# Exploring substitutions in a nanobody against an LTD domain-containing protein

The target is an LTD domain-containing protein from Bacteroidota.

Target sequence: MSLNLIRVKNGSTPNEEYVSLRAKSDLNLKGYAIVDRTFDDNEQVSNEFRHIYVFPSWDVKEGDYVRLYTGKSKGNKTLETETGTIFHVFFWQSDECVWNDNGNDRASLISYKFLKMVNVPAIEKK

Starting nanobody, numbered sequentially along the chain: ELQLVESGGGLVQAGGSLTVSCAASGSIDEIDPMGWSRQAPGKERELVAEIDIIGITSYADTVKGRFTISRDNAKNTLYLQMNSLKPEDTAMYYCAADYYGNSDNNKFAYWGQGTQVTVSG

All structures here are computed, so read every effect on binding as a prediction, not a measurement.

## N102S

Asn102 lies in the binder's CDR3. Its contacts are unknown, because the starting design cannot be placed reliably on the target. The prediction for N102S: no change in binding. Ser102 makes a backbone hydrogen bond to target Arg7, apparently too little to help, so the starting design stays.

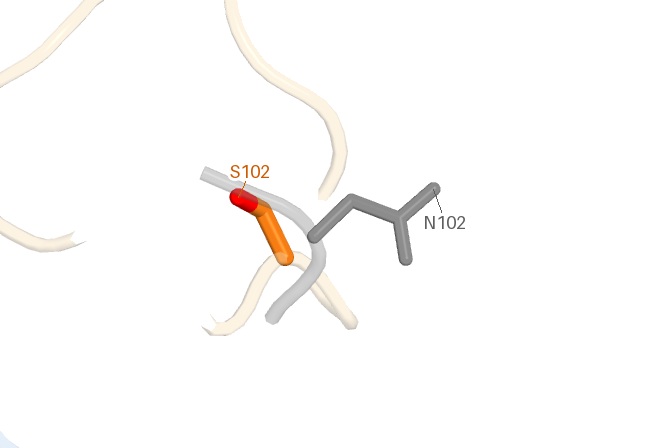
N102S, with the old side chain in gray and the new one in orange; target residues, blue in close-ups, are too distant to appear here. Dashes in these pictures mark polar contacts in a single prediction; the text counts only contacts that most of the models share.

## D52M/I53W

This mutant puts large hydrophobic side chains in place of Asp52 and Ile53 in CDR2, whose partners are likewise unknown. By the model's reckoning, it is a weaker binder than the starting design. It also lacks a reliable pose, so contacts cannot explain the loss. Neither substitution is kept.

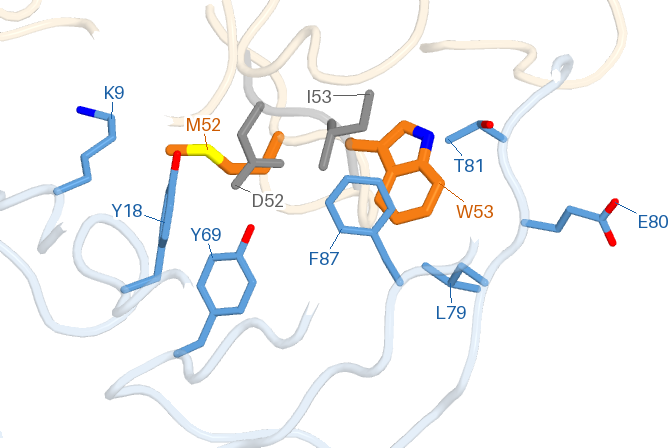
D52M/I53W, with target residues including Lys9, Tyr18, Tyr69 and Phe87.

## I54W/T57Y

Aromatic rings replace Ile54 and Thr57, two more CDR2 residues without established contacts. I54W/T57Y may render the nanobody less potent at binding than the starting design, according to the prediction. Its placement remains uncertain, leaving the cause open, and both substitutions are dropped.

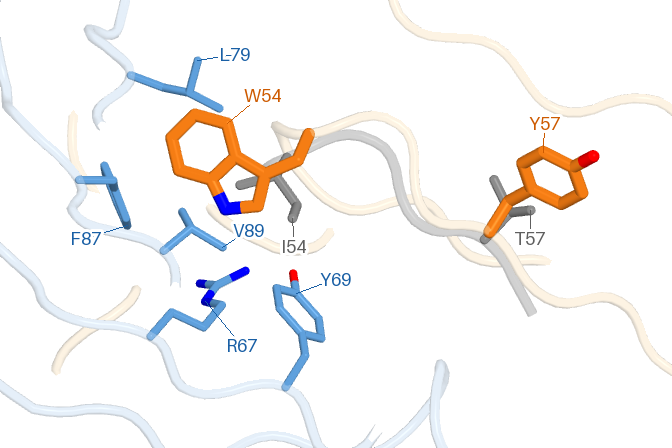
I54W/T57Y, with target Arg67, Tyr69, Leu79, Phe87 and Val89.

## Y100L

Tyr100 in CDR3, also without known partners, becomes leucine. The prediction for Y100L: a better binder. The nanobody now adopts a credible pose, with Leu100 resting against target Tyr65 and Phe87. A compact nonpolar side chain probably fits these rings better than the longer, hydroxyl-tipped tyrosine. This mutant becomes the best design so far.

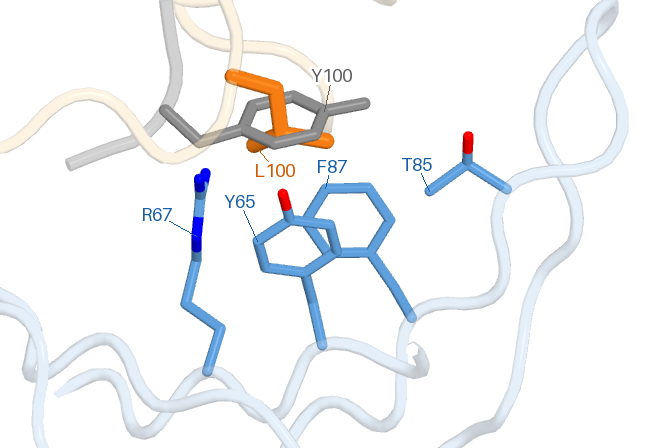
Y100L, with target Tyr65, Arg67, Thr85 and Phe87.

## I56M/N102S

Ile56 in CDR2 lies against target Asn15 and Tyr69, while Asn102 in CDR3 only grazes target Arg7. By the model's reckoning, the I56M/N102S mutant is a stronger binder than the best design so far, and both substitutions carry forward.

Met56 keeps the Tyr69 contact, and Ser102 hydrogen-bonds to Arg7 through backbone and side chain. Elsewhere, binder Asp52 gains a salt bridge to target Arg67, and binder Ile54 meets target Phe87. Serine did not help in the starting design, so it may need the pose found with Leu100, or methionine may supply the gain.

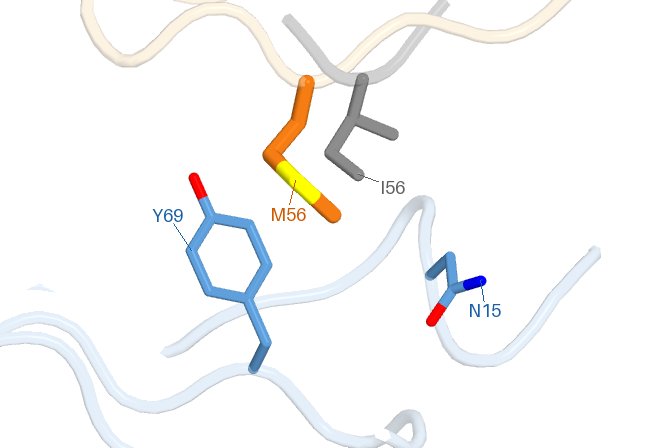
I56M, with target Asn15 and Tyr69.

## D52G/S102N

Binder Asp52 pairs with target Arg67 and hydrogen-bonds to target Tyr69, while binder Ser102 holds target Arg7. The calculation suggests that D52G/S102N may render the nanobody far less potent at binding than the best design so far.

Gly52 has no lasting contact, and Asn102 retains only the backbone bond. Removing the carboxylate that balances Arg67 is a plausible cause, although the effects of the two substitutions cannot be separated. Both are discarded.

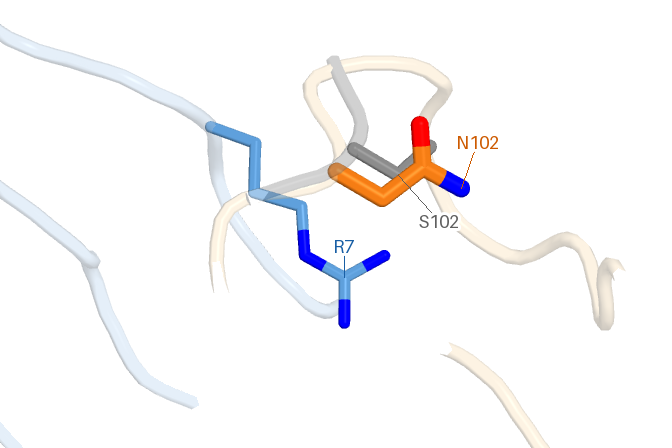
S102N, with target Arg7.

## P33I/S103T

Pro33 in CDR1 sits against target Lys9, and Ser103 in CDR3 brushes target Ile6 and Arg7. The computed outcome for P33I/S103T: a better binder, so both substitutions are kept.

Ile33 makes only light contact with target Lys9 and Tyr18, and Thr103 brushes the same residues as before. These contacts do not explain the gain, though the β-branched side chains might favor useful loop shapes.

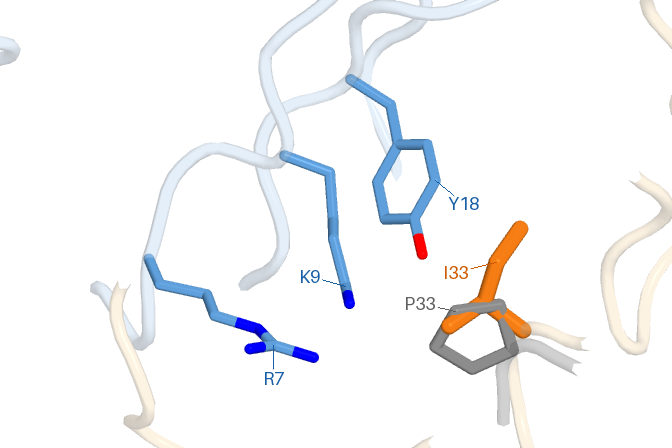
P33I, with target Arg7, Lys9 and Tyr18.

## I54V/F108S

Ile54 in CDR2 nestles against target Leu79, Phe87 and Val89, whereas Phe108 in CDR3 has no consistent partner on the target. By the model's reckoning, I54V/F108S is about as good a binder as the best design so far.

Val54 touches target Arg67 and Phe87, Ser108 remains unengaged, and binder Asp104 loses its backbone hydrogen bond to target Arg7. A smaller aliphatic residue seems adequate at position 54, perhaps because it still reaches Phe87. Neither substitution is adopted.

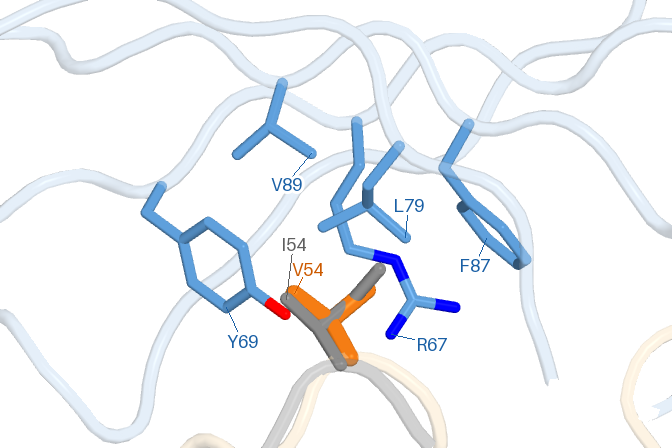
I54V, with target Arg67, Tyr69, Leu79, Phe87 and Val89.

## I54L/G101D

Binder Ile54, on the same hydrophobic patch, now becomes leucine. Gly101 in CDR3, which scarcely reaches target Ile6 and Tyr65, becomes aspartate. As modelled, I54L/G101D may render the nanobody more potent at binding than the best design so far.

Leu54 lies against target Tyr69 and Phe87. Asp101 forms a salt bridge with target Arg22, and both leans on Tyr65 and hydrogen-bonds to it. Adding a complementary charge where there was no side chain is an attractive explanation, but leucine may contribute too. Both carry forward.

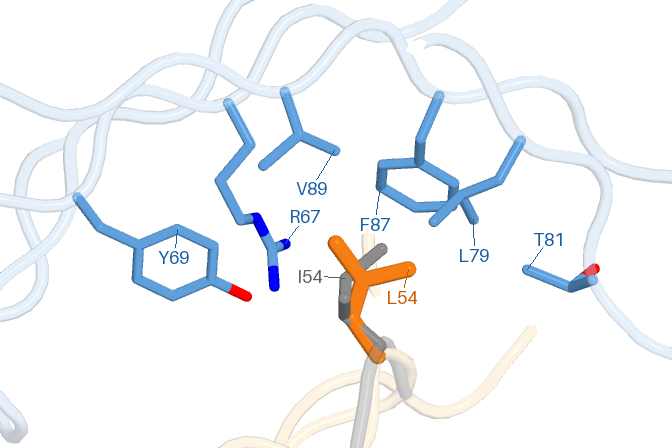
I54L, with target residues including Tyr69, Leu79, Phe87 and Val89.

## D52P/M56V

In CDR2, Asp52 now sits against target Tyr18 and Tyr69, hydrogen-bonding to the latter and pairing with target Arg67. Binder Met56 also touches Tyr69. The prediction for D52P/M56V: a far worse binder.

Neither new residue holds a steady contact. Binder Glu30 loses its hydrogen bonds to target Thr83 and Thr85, and binder Leu54 trades Tyr69 for Arg67. New contacts from binder Asp29 to Thr83 and from binder Asp32 to target Arg7 evidently do not compensate. Proline removes the charge and restricts the backbone, which could unsettle the wider interface, though this mutant alone cannot rule out the valine. Both are rejected.

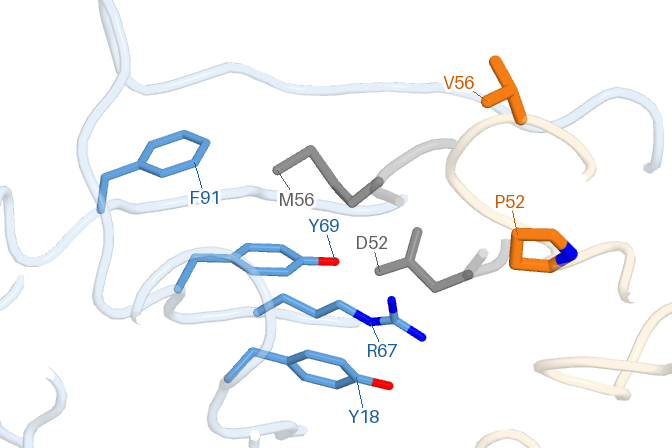
D52P/M56V, with target Tyr18, Arg67, Tyr69 and Phe91.

## D32N/D101Y

Asp32 in CDR1 hydrogen-bonds to target Tyr18 and forms a salt bridge with target Arg67. Asp101 in CDR3 engages target Arg22 and Tyr65. By the model's reckoning, D32N/D101Y is a much weaker binder than the best design so far.

Asn32 hydrogen-bonds to Tyr18 and Arg67 but has no charge, and Tyr101 finds no stable partner. Again, binder Glu30 loses its threonine bonds and binder Leu54 moves from target Tyr69 to Arg67. Withdrawing negative charge from this arginine-rich surface probably explains the drop, with each position's share unknown. Both aspartates stay.

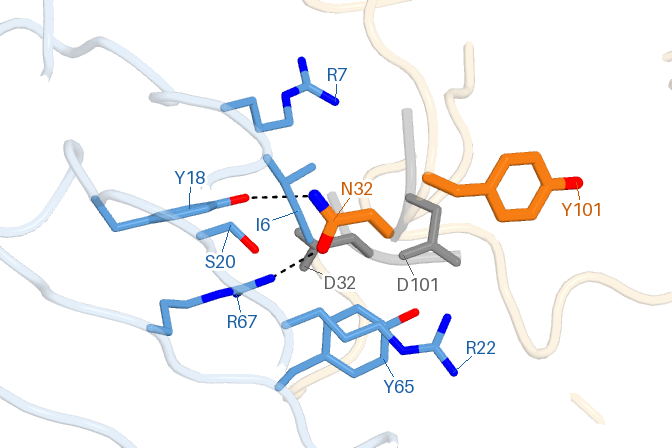
D32N/D101Y, with target residues including Tyr18, Arg22, Tyr65 and Arg67.

## M56V

Here only Met56 changes, the CDR2 residue resting on target Tyr69. The model suggests that M56V may leave the nanobody about as potent at binding as the best design so far. Val56 still reaches Tyr69, so methionine's length seems unnecessary. This points to proline, alone or in combination, as the problem in D52P/M56V. With no gain from valine, Met56 remains.

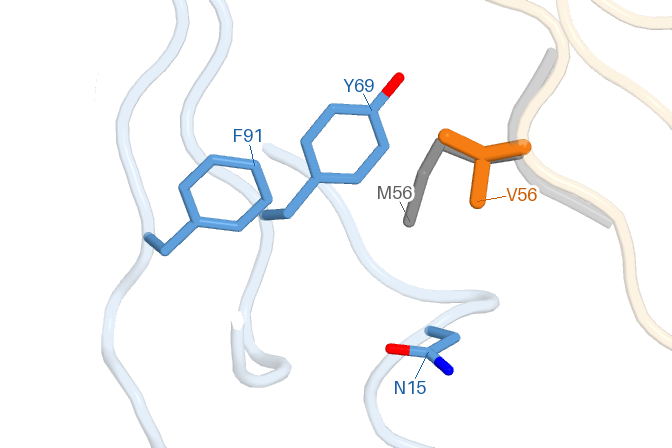
M56V, with target Asn15, Tyr69 and Phe91.

## E30Q/D52E

Glu30 in CDR1 hydrogen-bonds to target Thr83 and Thr85, and Asp52 in CDR2 engages target Tyr18, Arg67 and Tyr69. The computed outcome for E30Q/D52E: essentially no change in binding.

Gln30 and Glu52 preserve all of these interactions. Threonine hydroxyls can bond to a neutral amide, and glutamate still offers Arg67 a carboxylate, so each substitution likely keeps the chemistry that matters. Neither is carried forward.

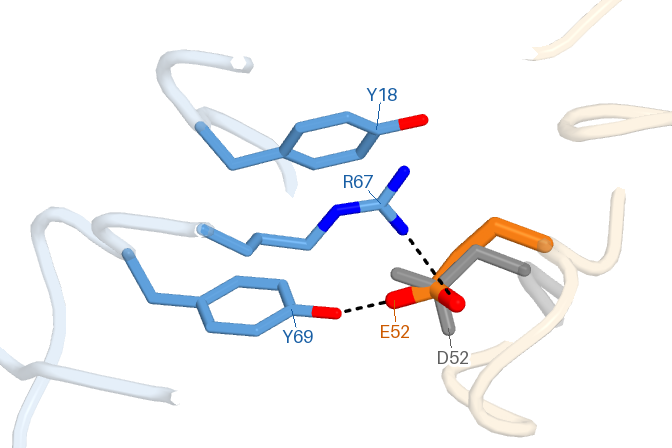
D52E, with target Tyr18, Arg67 and Tyr69.

## M56V/D98T

Binder Met56 touches target Tyr69, and Asp98 in CDR3 forms a salt bridge with target Arg7. By the model's reckoning, the M56V/D98T mutant binds about as well as the best design so far, which is retained.

Val56 stays on Tyr69, while Thr98 only skims Arg7. That arginine, however, gains a salt bridge with binder Asp32 and a backbone hydrogen bond with binder Leu100. Losing a charge pair may cost little when other residues can take over.

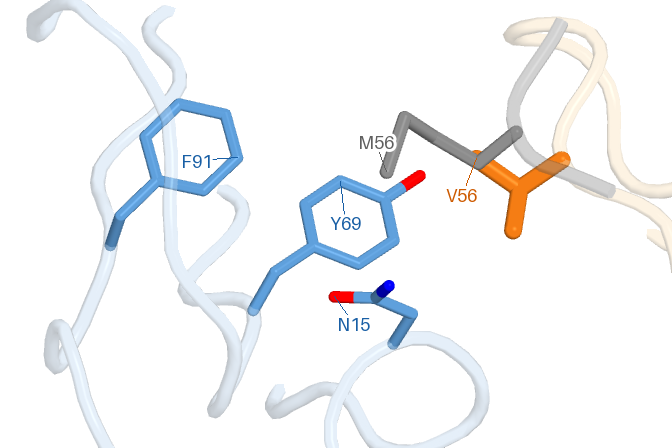
M56V in the double mutant, with target Asn15, Tyr69 and Phe91.

## I53V

Ile53 in CDR2 lies against target Thr81 and Phe87, and valine is one carbon smaller. In the prediction, I53V may leave the nanobody just as potent at binding as the best design so far. Val53 loses Thr81 but keeps Phe87, suggesting that the threonine contact adds little. Ile53 stays.

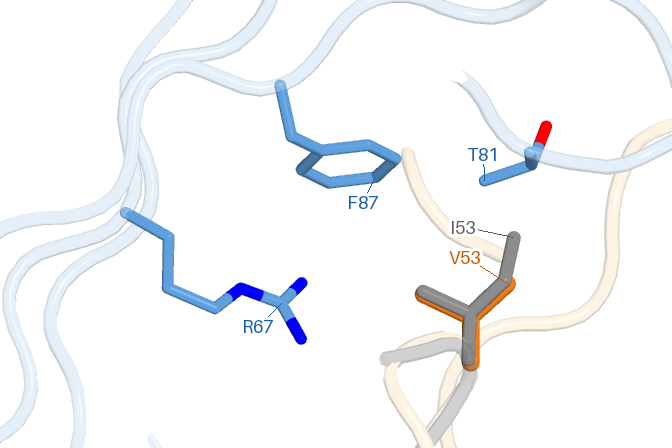
I53V, with target Arg67, Thr81 and Phe87.

## The resulting design: P33I/I54L/I56M/Y100L/G101D/N102S/S103T

The best design overall is the one reached with I54L/G101D. It is predicted to bind far better than the starting nanobody, although confidence in its modelled interface is only moderate.

Final sequence: ELQLVESGGGLVQAGGSLTVSCAASGSIDEIDIMGWSRQAPGKERELVAEIDILGMTSYADTVKGRFTISRDNAKNTLYLQMNSLKPEDTAMYYCAADYLDSTDNNKFAYWGQGTQVTVSG

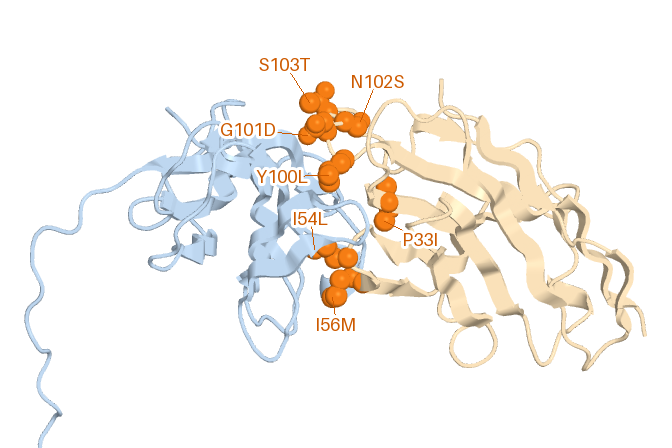
The final complex, with the target in pale blue, the binder in pale orange and side chains that differ from the start as orange spheres.

## What this target wants from a binder

The predictions favor acidic side chains facing the target's basic ones. Binder Asp32 and Asp52 pair with target Arg67, and binder Asp101 with target Arg22. Glutamate also appears to serve at position 52. Binder Glu50 and Asp98 pair with target Lys9 and Arg7 respectively, though the former is untested and the latter seems replaceable.

They also favor medium-sized nonpolar side chains against target Tyr65, Tyr69 and Phe87. Leucine at binder position 100 has the clearest support, while positions 53, 54 and 56 each tolerate valine. Binder position 30 appears to need no charge to hydrogen-bond with target Thr83 and Thr85. Binder Ile33, Ser102 and Thr103 come from favorable pairs, so their individual value is unresolved.

The main thing to avoid, by these predictions, is stripping the acids from binder positions 32, 52 and 101: every large loss removes at least one, although always in a double mutant. The bulky CDR2 pairs containing tryptophan are also disfavored, at least in the starting design.